Side-chain changes in a ferredoxin minibinder

The starting design is a 66-residue minibinder whose three helices sit against loops and nearby helical residues of ferredoxin. All structures and binding outcomes here are computed predictions, and none comes from an experiment.

Target sequence: MPFFTGSIVIEKNLSCEHLLFIDIHQGELNIADNSNKVPENVSGSYYVDEECIGCELCVDTAPDNFKMAEDGTHAYVYKQPEGDSETELSDEALSSCPVDAIGDDG

Starting design: SFSEDEIDEIASELSEKMVAFVKPKIERKGIDPEKVREKFEKFIKKYPEKNKERFEKIIERYLKSS

A model of the two together, with the target as the first chain:
Amino acid sequence: MPFFTGSIVIEKNLSCEHLLFIDIHQGELNIADNSNKVPENVSGSYYVDEECIGCELCVDTAPDNFKMAEDGTHAYVYKQPEGDSETELSDEALSSCPVDAIGDDG
Amino acid sequence: SFSEDEIDEIASELSEKMVAFVKPKIERKGIDPEKVREKFEKFIKKYPEKNKERFEKIIERYLKSS
Repeated sequence: MPFFTGSIVIEKNLSCEHLLFIDIHQGELNIADNSNKVPENVSGSYYVDEECIGCELCVDTAPDNFKMAEDGTHAYVYKQPEGDSETELSDEALSSCPVDAIGDDG
Repeated sequence: SFSEDEIDEIASELSEKMVAFVKPKIERKGIDPEKVREKFEKFIKKYPEKNKERFEKIIERYLKSS
């Protein structure tokens, strides 16, 4: 049975799907490089890549999940976010990173 | 403490320097340099005294590794 929400305007098949594909291609592929992660990251969706400059923004934003490496040159994920609060703060760190060095596609 | 005009000048100068240093990295990733500069500027202005010290240390590290 078709959904009334999707079928009310009779565009669920074509216009929404085409517009989403076009918009998606412009946005999310520039976040971070999951083939170039810093080695200290714990396994999971969130990671810091080697473009990190060590500005400490992510540690200030999400201290439960990010910390600085011992040599102070970069950050890494030491705990994957758990719960809504940690996830929101980790996503804020990701979007705010000046060099887009934080990803969630790891 | 910094006045509002001093904060604006510090953030503008440091963000411009940071973009210059990271430009090869961001060009390889296809990131817009103006977007990068704006993010640096916004973060520096949030905690201007702390971030002036942090970013001067980062710049000094880049200068030593060049």

The binder's V22, F40, F43, F55 and I58 cover a nonpolar patch formed by the target's I53, C55, L57, P98 and V99. Around it, the binder's R28, K29 and R54 pair with acidic side chains. Each mutant is made from and compared with the parent, the best design so far. Residues belong to the binder unless marked as the target's.

R54N replaces a helix 3 arginine that lies against target E56 and forms salt bridges with target E56 and D60. It yields a binder predicted to grip far less firmly than the parent. No reliable pose emerges, plausibly because asparagine is too short to span those carboxylates and has no charge to offer them.

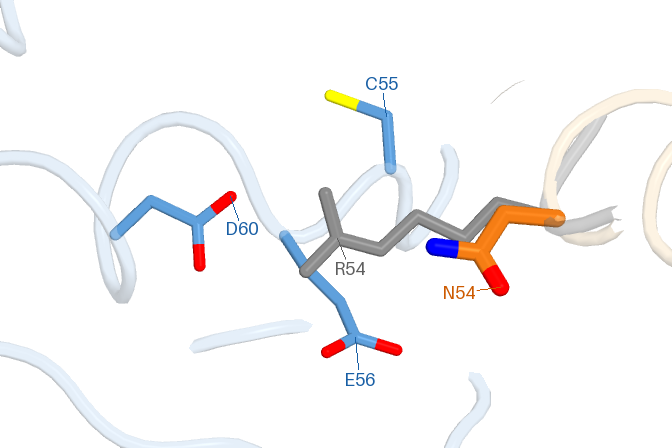
R54N on the parent's pose, with the old side chain gray, the new one orange, and target C55, E56 and D60 blue. Only one of the repeated predictions is pictured each time, with dashes for its possible hydrogen bonds; the description keeps to bonds found in a majority of the models.

K39F/K50Y makes two lysines aromatic. K39, in helix 2, hydrogen-bonds to the backbone of target S95 and rests on target S96 and P98, while K50, in helix 3, has no lasting contact. Together the changes appear to disfavor predicted binding strongly. The mutant cannot be placed with confidence. Losing the K39 hydrogen bond may matter, as may shedding positive charge near an acidic target.

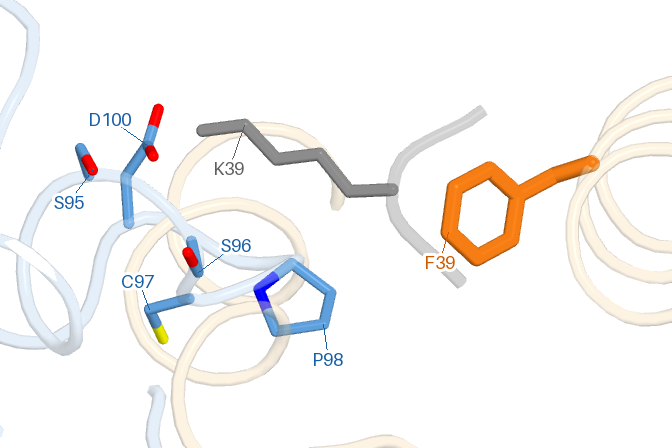
K39F on the parent's pose, near target S95, S96 and P98.

F43M/R61H alters F43, which covers target C55 and L57 from helix 2, and R61, which reaches target T73 and the backbone of target I53 from helix 3. Should the binder carry both, its affinity is expected to hold about steady, and the parent stays. M43 keeps the old contacts and adds target P98, whereas H61 only grazes target T73. Elsewhere, K25 gains target I53 and the backbone of target E51, and K50 pairs with target D60, so gains may offset losses.

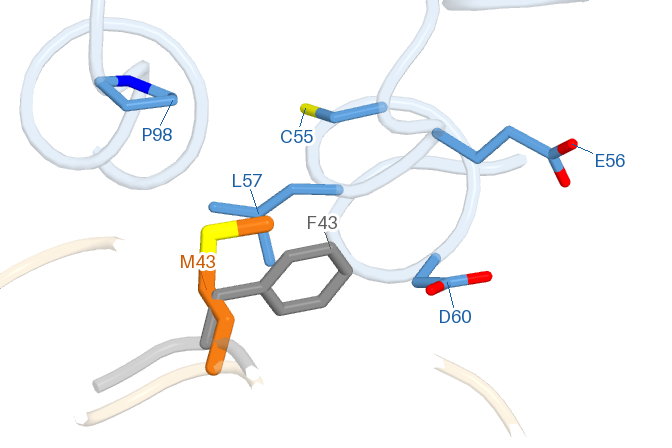
F43M beside target C55, L57 and P98.

F40I/R54K changes the helix 2 ring that sits on target I53 and P98, along with the arginine bridging target E56 and D60. This mutant is predicted to bind much more weakly than the parent. Both changes conserve general character, yet the pose becomes uncertain, and either could be responsible.

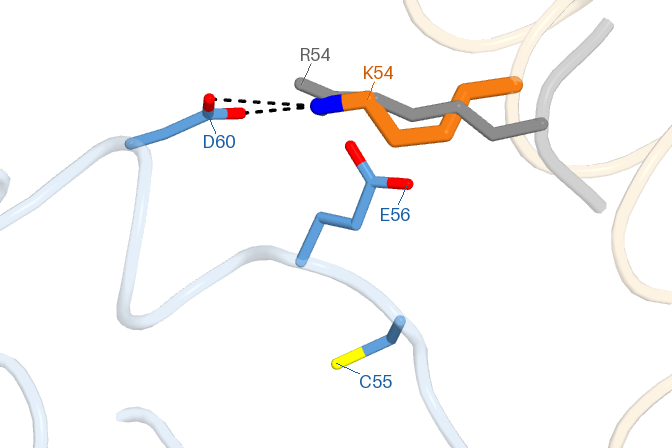
R54K beside target C55, E56 and D60.

R28N replaces the helix 1 arginine paired with target E51. Taken on its own, it appears to disfavor binding in the prediction. There is no dependable pose to inspect, but a short neutral amide cannot make the salt bridge, which likely accounts for the loss.

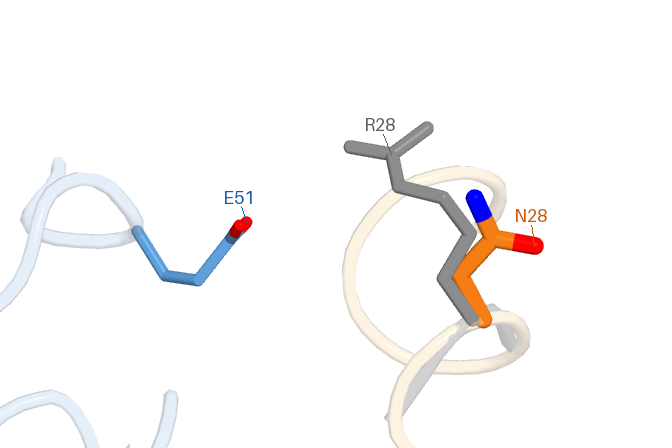
R28N on the parent's pose, near target E51.

K39Y/F40Q changes neighbors that both touch target P98, with K39 also meeting target S95 and S96, and F40 target I53. It yields a binder expected to hold the target far less firmly than the parent does. Its placement is unresolved. The lost charge, a polar amide on the nonpolar patch, or both could be the cause.

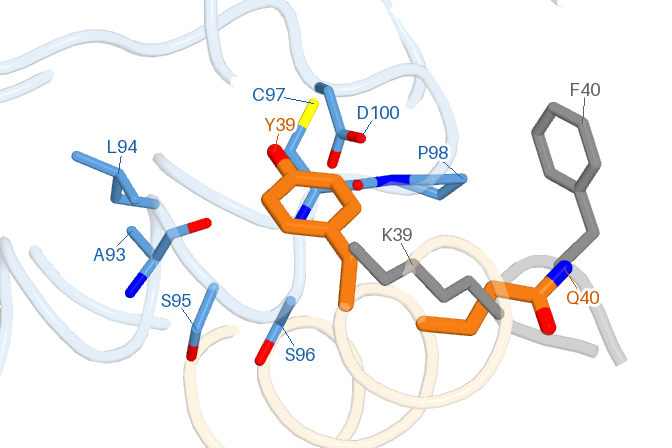
K39Y/F40Q on the parent's pose, near target S95, S96 and P98.

V36M/F40K/F55W alters V36, which brushes target P98 from helix 2, F40 on target I53 and P98, and F55, which meets target C55 from helix 3. As a set, these appear to disfavor modelled binding heavily. No convincing pose results. Burying a lysine is a plausible cost, though the larger methionine and tryptophan could also crowd the interface.

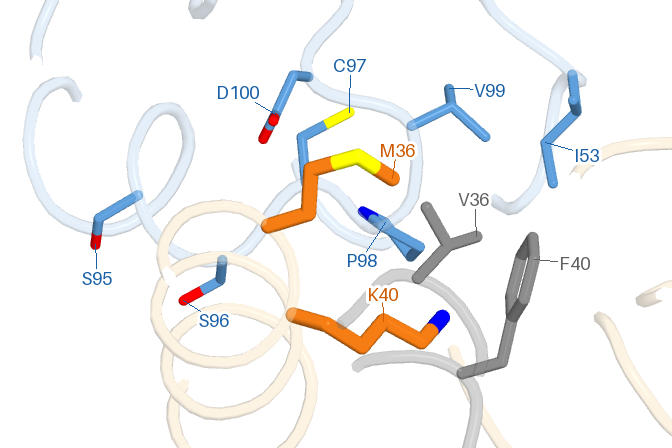
F40K and V36M on the parent's pose, near target I53, P98 and V99.

K25H/K29H/K39A replaces three lysines. In helix 1, K25 leans on target E51, and K29 pairs with target D49 and bonds to the backbone of target D100. K39 lies along target S95, S96 and P98. Should the binder carry all three changes, its computed affinity will fall sharply. The pose is undetermined, perhaps because alanine and mostly neutral histidines complement this acidic surface poorly.

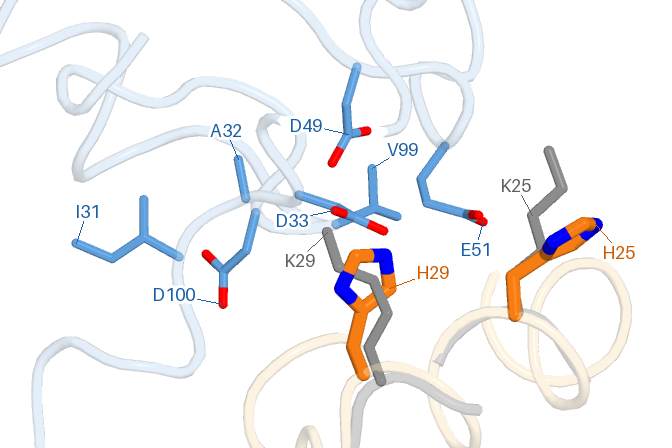
K29H and K25H on the parent's pose, near target D49, E51 and D100.

F2Y/F40L changes F2, in the N-terminal loop with no regular target contact, and the F40 ring on target I53 and P98. The mutant is predicted to bind more strongly and becomes the parent. Y2 stays free of the target, L40 touches only target P98, and V22 loses target V99. The contacts do not explain the gain. Leucine may fit the space better, but its effect is not separated from that of Y2.

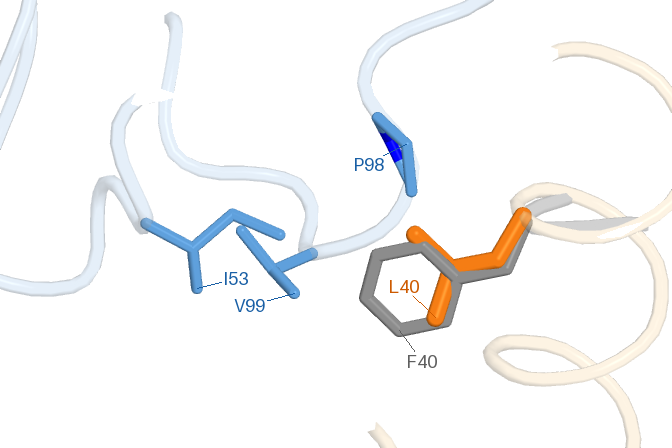
F40L beside target I53, P98 and V99.

K35R/F55M/Y62F changes K35 in helix 2, which has no settled partner, and two helix 3 rings, F55 on target C55 and Y62 at the edge of target I53. It yields a binder predicted to grip more firmly, and all three changes carry forward. R35 forms a salt bridge with target D100, F62 and I58 settle onto target I53, and M55 makes no consistent contact. Either the new charge pair or better nonpolar cover could explain the gain.

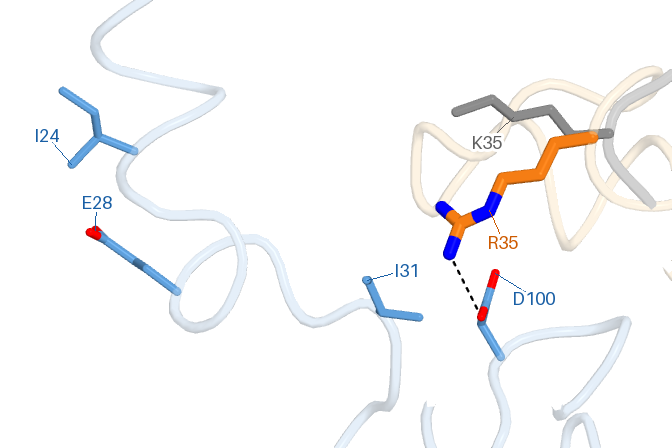
K35R beside target E28, I31 and D100.

I31L changes the binder's I31, in the loop after helix 1, which touches the target's own I31 and D100. By itself it appears to favor predicted binding, and this mutant becomes the parent. L31 keeps both partners and adds target V99. K25 gains a salt bridge and a backbone hydrogen bond with target E51 and reaches target I53, while M18 and V36 ease off target I53 and P98, respectively. Moving the side-chain branch outward may let the loop seat better.

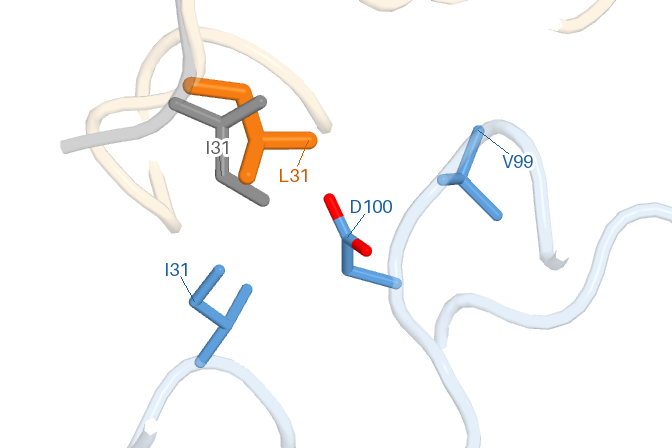
Binder I31L beside target I31, V99 and D100.

F43N/I58V shrinks F43, on target C55 and L57, and I58, which covers target I53 and C55 from helix 3. Should the binder carry the pair, its affinity is expected to drop steeply. The pose shifts, N43 retains only target L57, and V58 merely skims target I53, G54 and C55. Both changes probably leave the nonpolar patch less well covered.

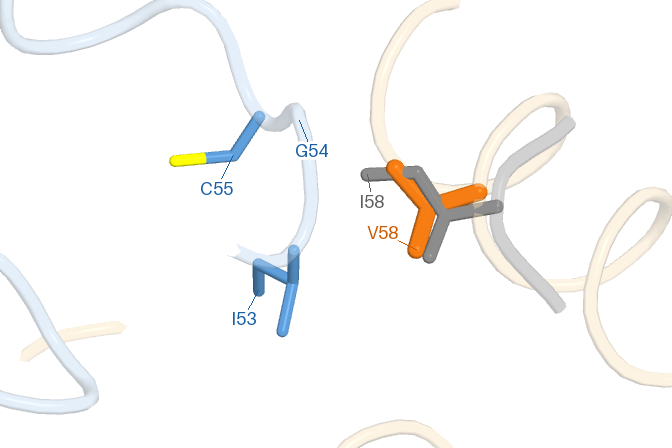
I58V beside target I53, G54 and C55.

L31F/L40Y/F43H alters L31 on target I31, V99 and D100, L40 on target P98, and F43 on target C55 and L57. This mutant is expected to show far weaker binding than the parent. It has no trustworthy pose. Rings may crowd the leucine sites, or histidine may be too polar for the patch.

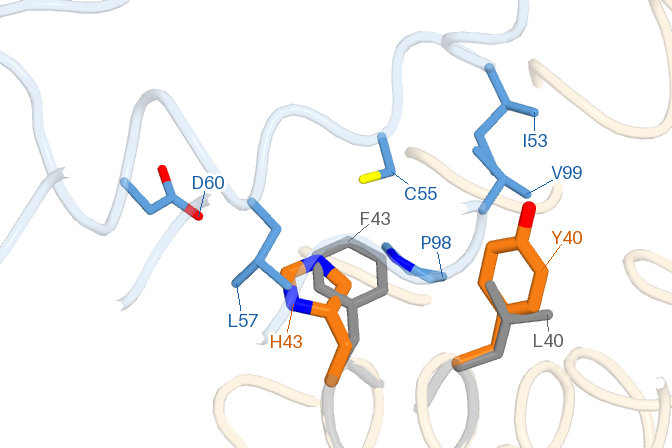
F43H and L40Y on the parent's pose, near target C55, L57 and P98.

K25N/L31F/R54H changes K25 on target E51 and I53, L31 on target I31, V99 and D100, and R54 on target E56 and D60. It yields a binder with a much looser predicted grip. The pose is a different one, with N25 at target T73 and the backbone of target I53, F31 on target E51, and H54 disengaged. Losing salt bridges from both helices 1 and 3 may permit the rearrangement.

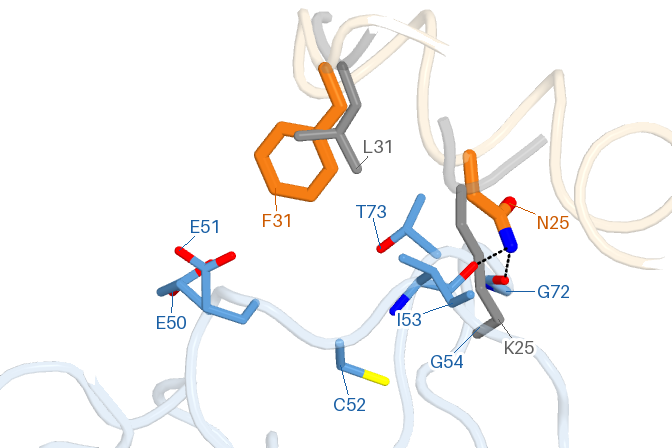
K25N and L31F near target E51, I53 and T73, with the parent laid onto the mutant's pose.

M18I/K29W alters helix 1, where M18 lightly touches target I53. K29 pairs with target D49, lies against target I31 and E51, and bonds to the backbone of target V99 and D100. Jointly the changes appear to disfavor computed binding greatly. No clear pose is found. Tryptophan cannot reproduce the lysine's polar network, which makes it the likelier cause, although M18I is not tested alone.

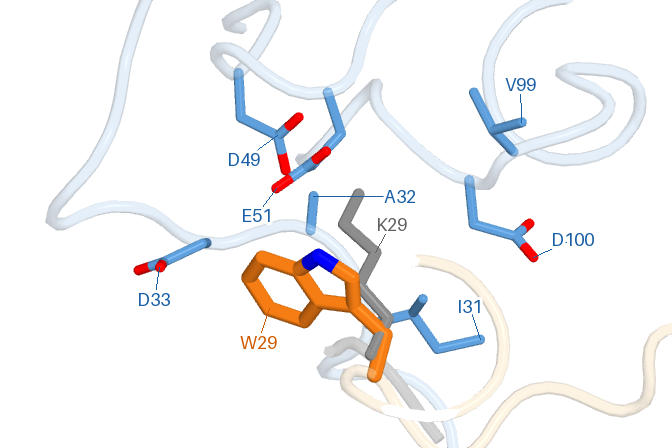
K29W on the parent's pose, near target D49, V99 and D100.

K25N changes only the lysine that bonds to the side chain and backbone of target E51 and rests on target I53. Should the binder carry it, its predicted affinity will fall a long way. The binder docks differently, with N25 bonded to the backbone of target I53 and touching target T73. Lysine's reach and charge seem to help hold the parent's orientation.

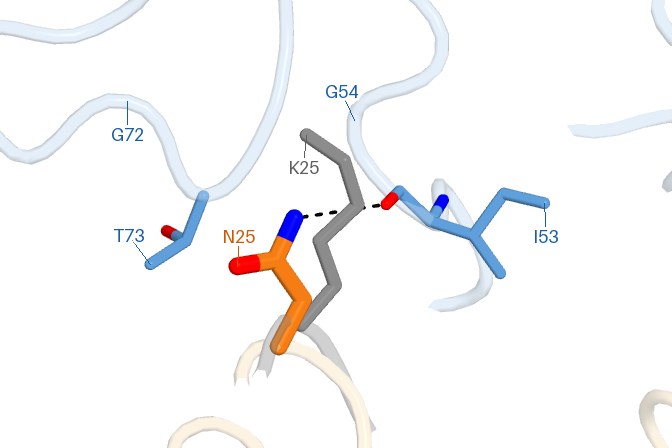
K25N near target I53 and T73, with the parent laid onto the mutant's pose.

R61D reverses the charge of the arginine lying against target T73. The mutant is predicted to show much weaker binding than the parent. D61 finds no stable partner, the binder shifts, and L31 loses target I31. Since histidine was tolerated here alongside F43M, repulsion from the acidic target may matter more than the loss of arginine itself.

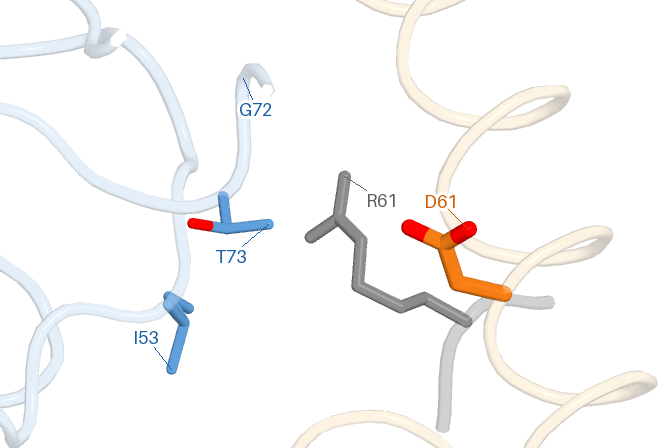
R61D beside target I53, G72 and T73.

R54K, now alone, keeps the positive charge facing target E56 and D60. It yields a binder modelled to grip far less firmly than the parent. K54 still lies on target E56 and makes the same salt bridges, so the contacts do not explain the drop. Arginine's broad, flat guanidinium group may hold the carboxylates in a better geometry.

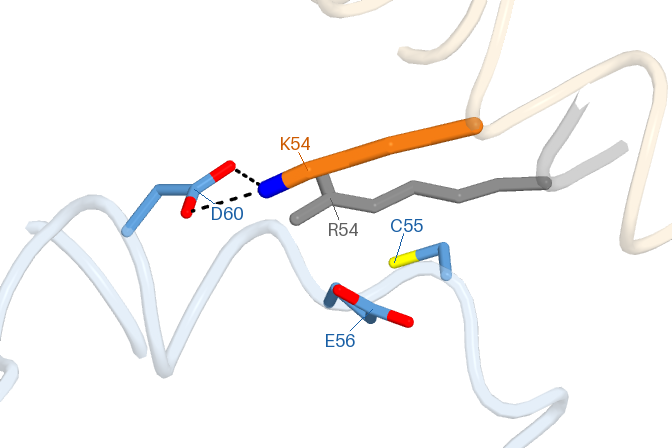
R54K beside target C55, E56 and D60.

R35K/R54N changes R35, which has no persistent contact in this parent, and the arginine paired with target E56 and D60. Together they appear to disfavor predicted binding severely. N54 touches target E56 and bonds to the backbone of target G54 and C55, V36 regains target P98, and R61 bonds to the backbone of target G72. These additions apparently cannot replace the salt bridges, in keeping with R54N in the starting design.

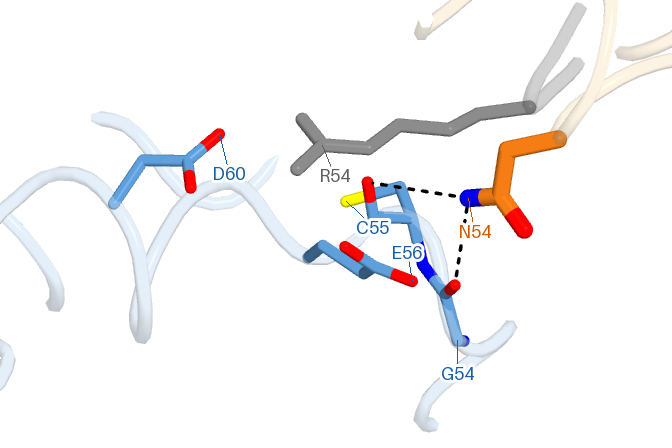
R54N beside target G54, C55, E56 and D60.

The best design overall is F2Y/I31L/K35R/F40L/F55M/Y62F, which has a confidently modelled interface and is predicted to bind far more strongly than the start.

Final design: SYSEDEIDEIASELSEKMVAFVKPKIERKGLDPERVREKLEKFIKKYPEKNKERMEKIIERFLKSS

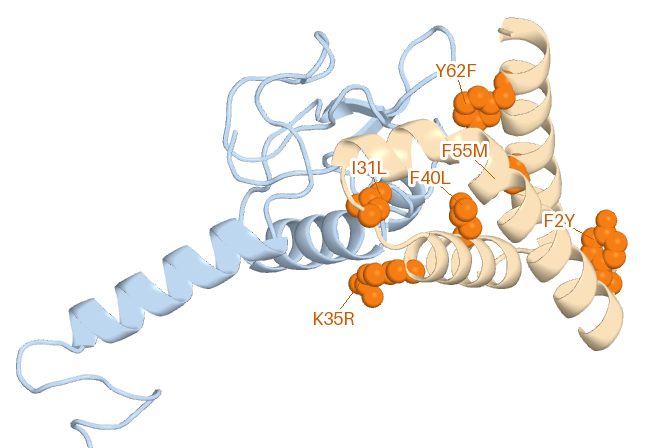
The final complex, with the target pale blue, the binder pale orange, and side chains that differ from the start as orange spheres.

The predictions favor a nonpolar center bordered by long, positive side chains. K25 and R28 engage target E51, K29 holds target D49 and the backbone of target V99 and D100, and K39 meets target D100 and the backbone of target S95 and C97. Position 54 is best served by arginine against target E56 and D60, where even lysine falls well short. R61 rests on target T73.

For nonpolar contact, they favor leucine at 31 against target I31 and V99, leucine at 40 on target P98, phenylalanine or possibly methionine at 43 on target C55 and L57, and isoleucine at 58 on target I53 and C55. M55 also reaches target C55 in the final complex. Of these preferences, only L31 rests on an isolated change.

The predictions argue against short neutral residues at 25, 28 and 54, and against aspartate at 61. With less certainty, because the changes come in groups, they also discourage replacing K29 or K39, putting polar groups at 40 or 43, placing a ring at 31, and shortening I58.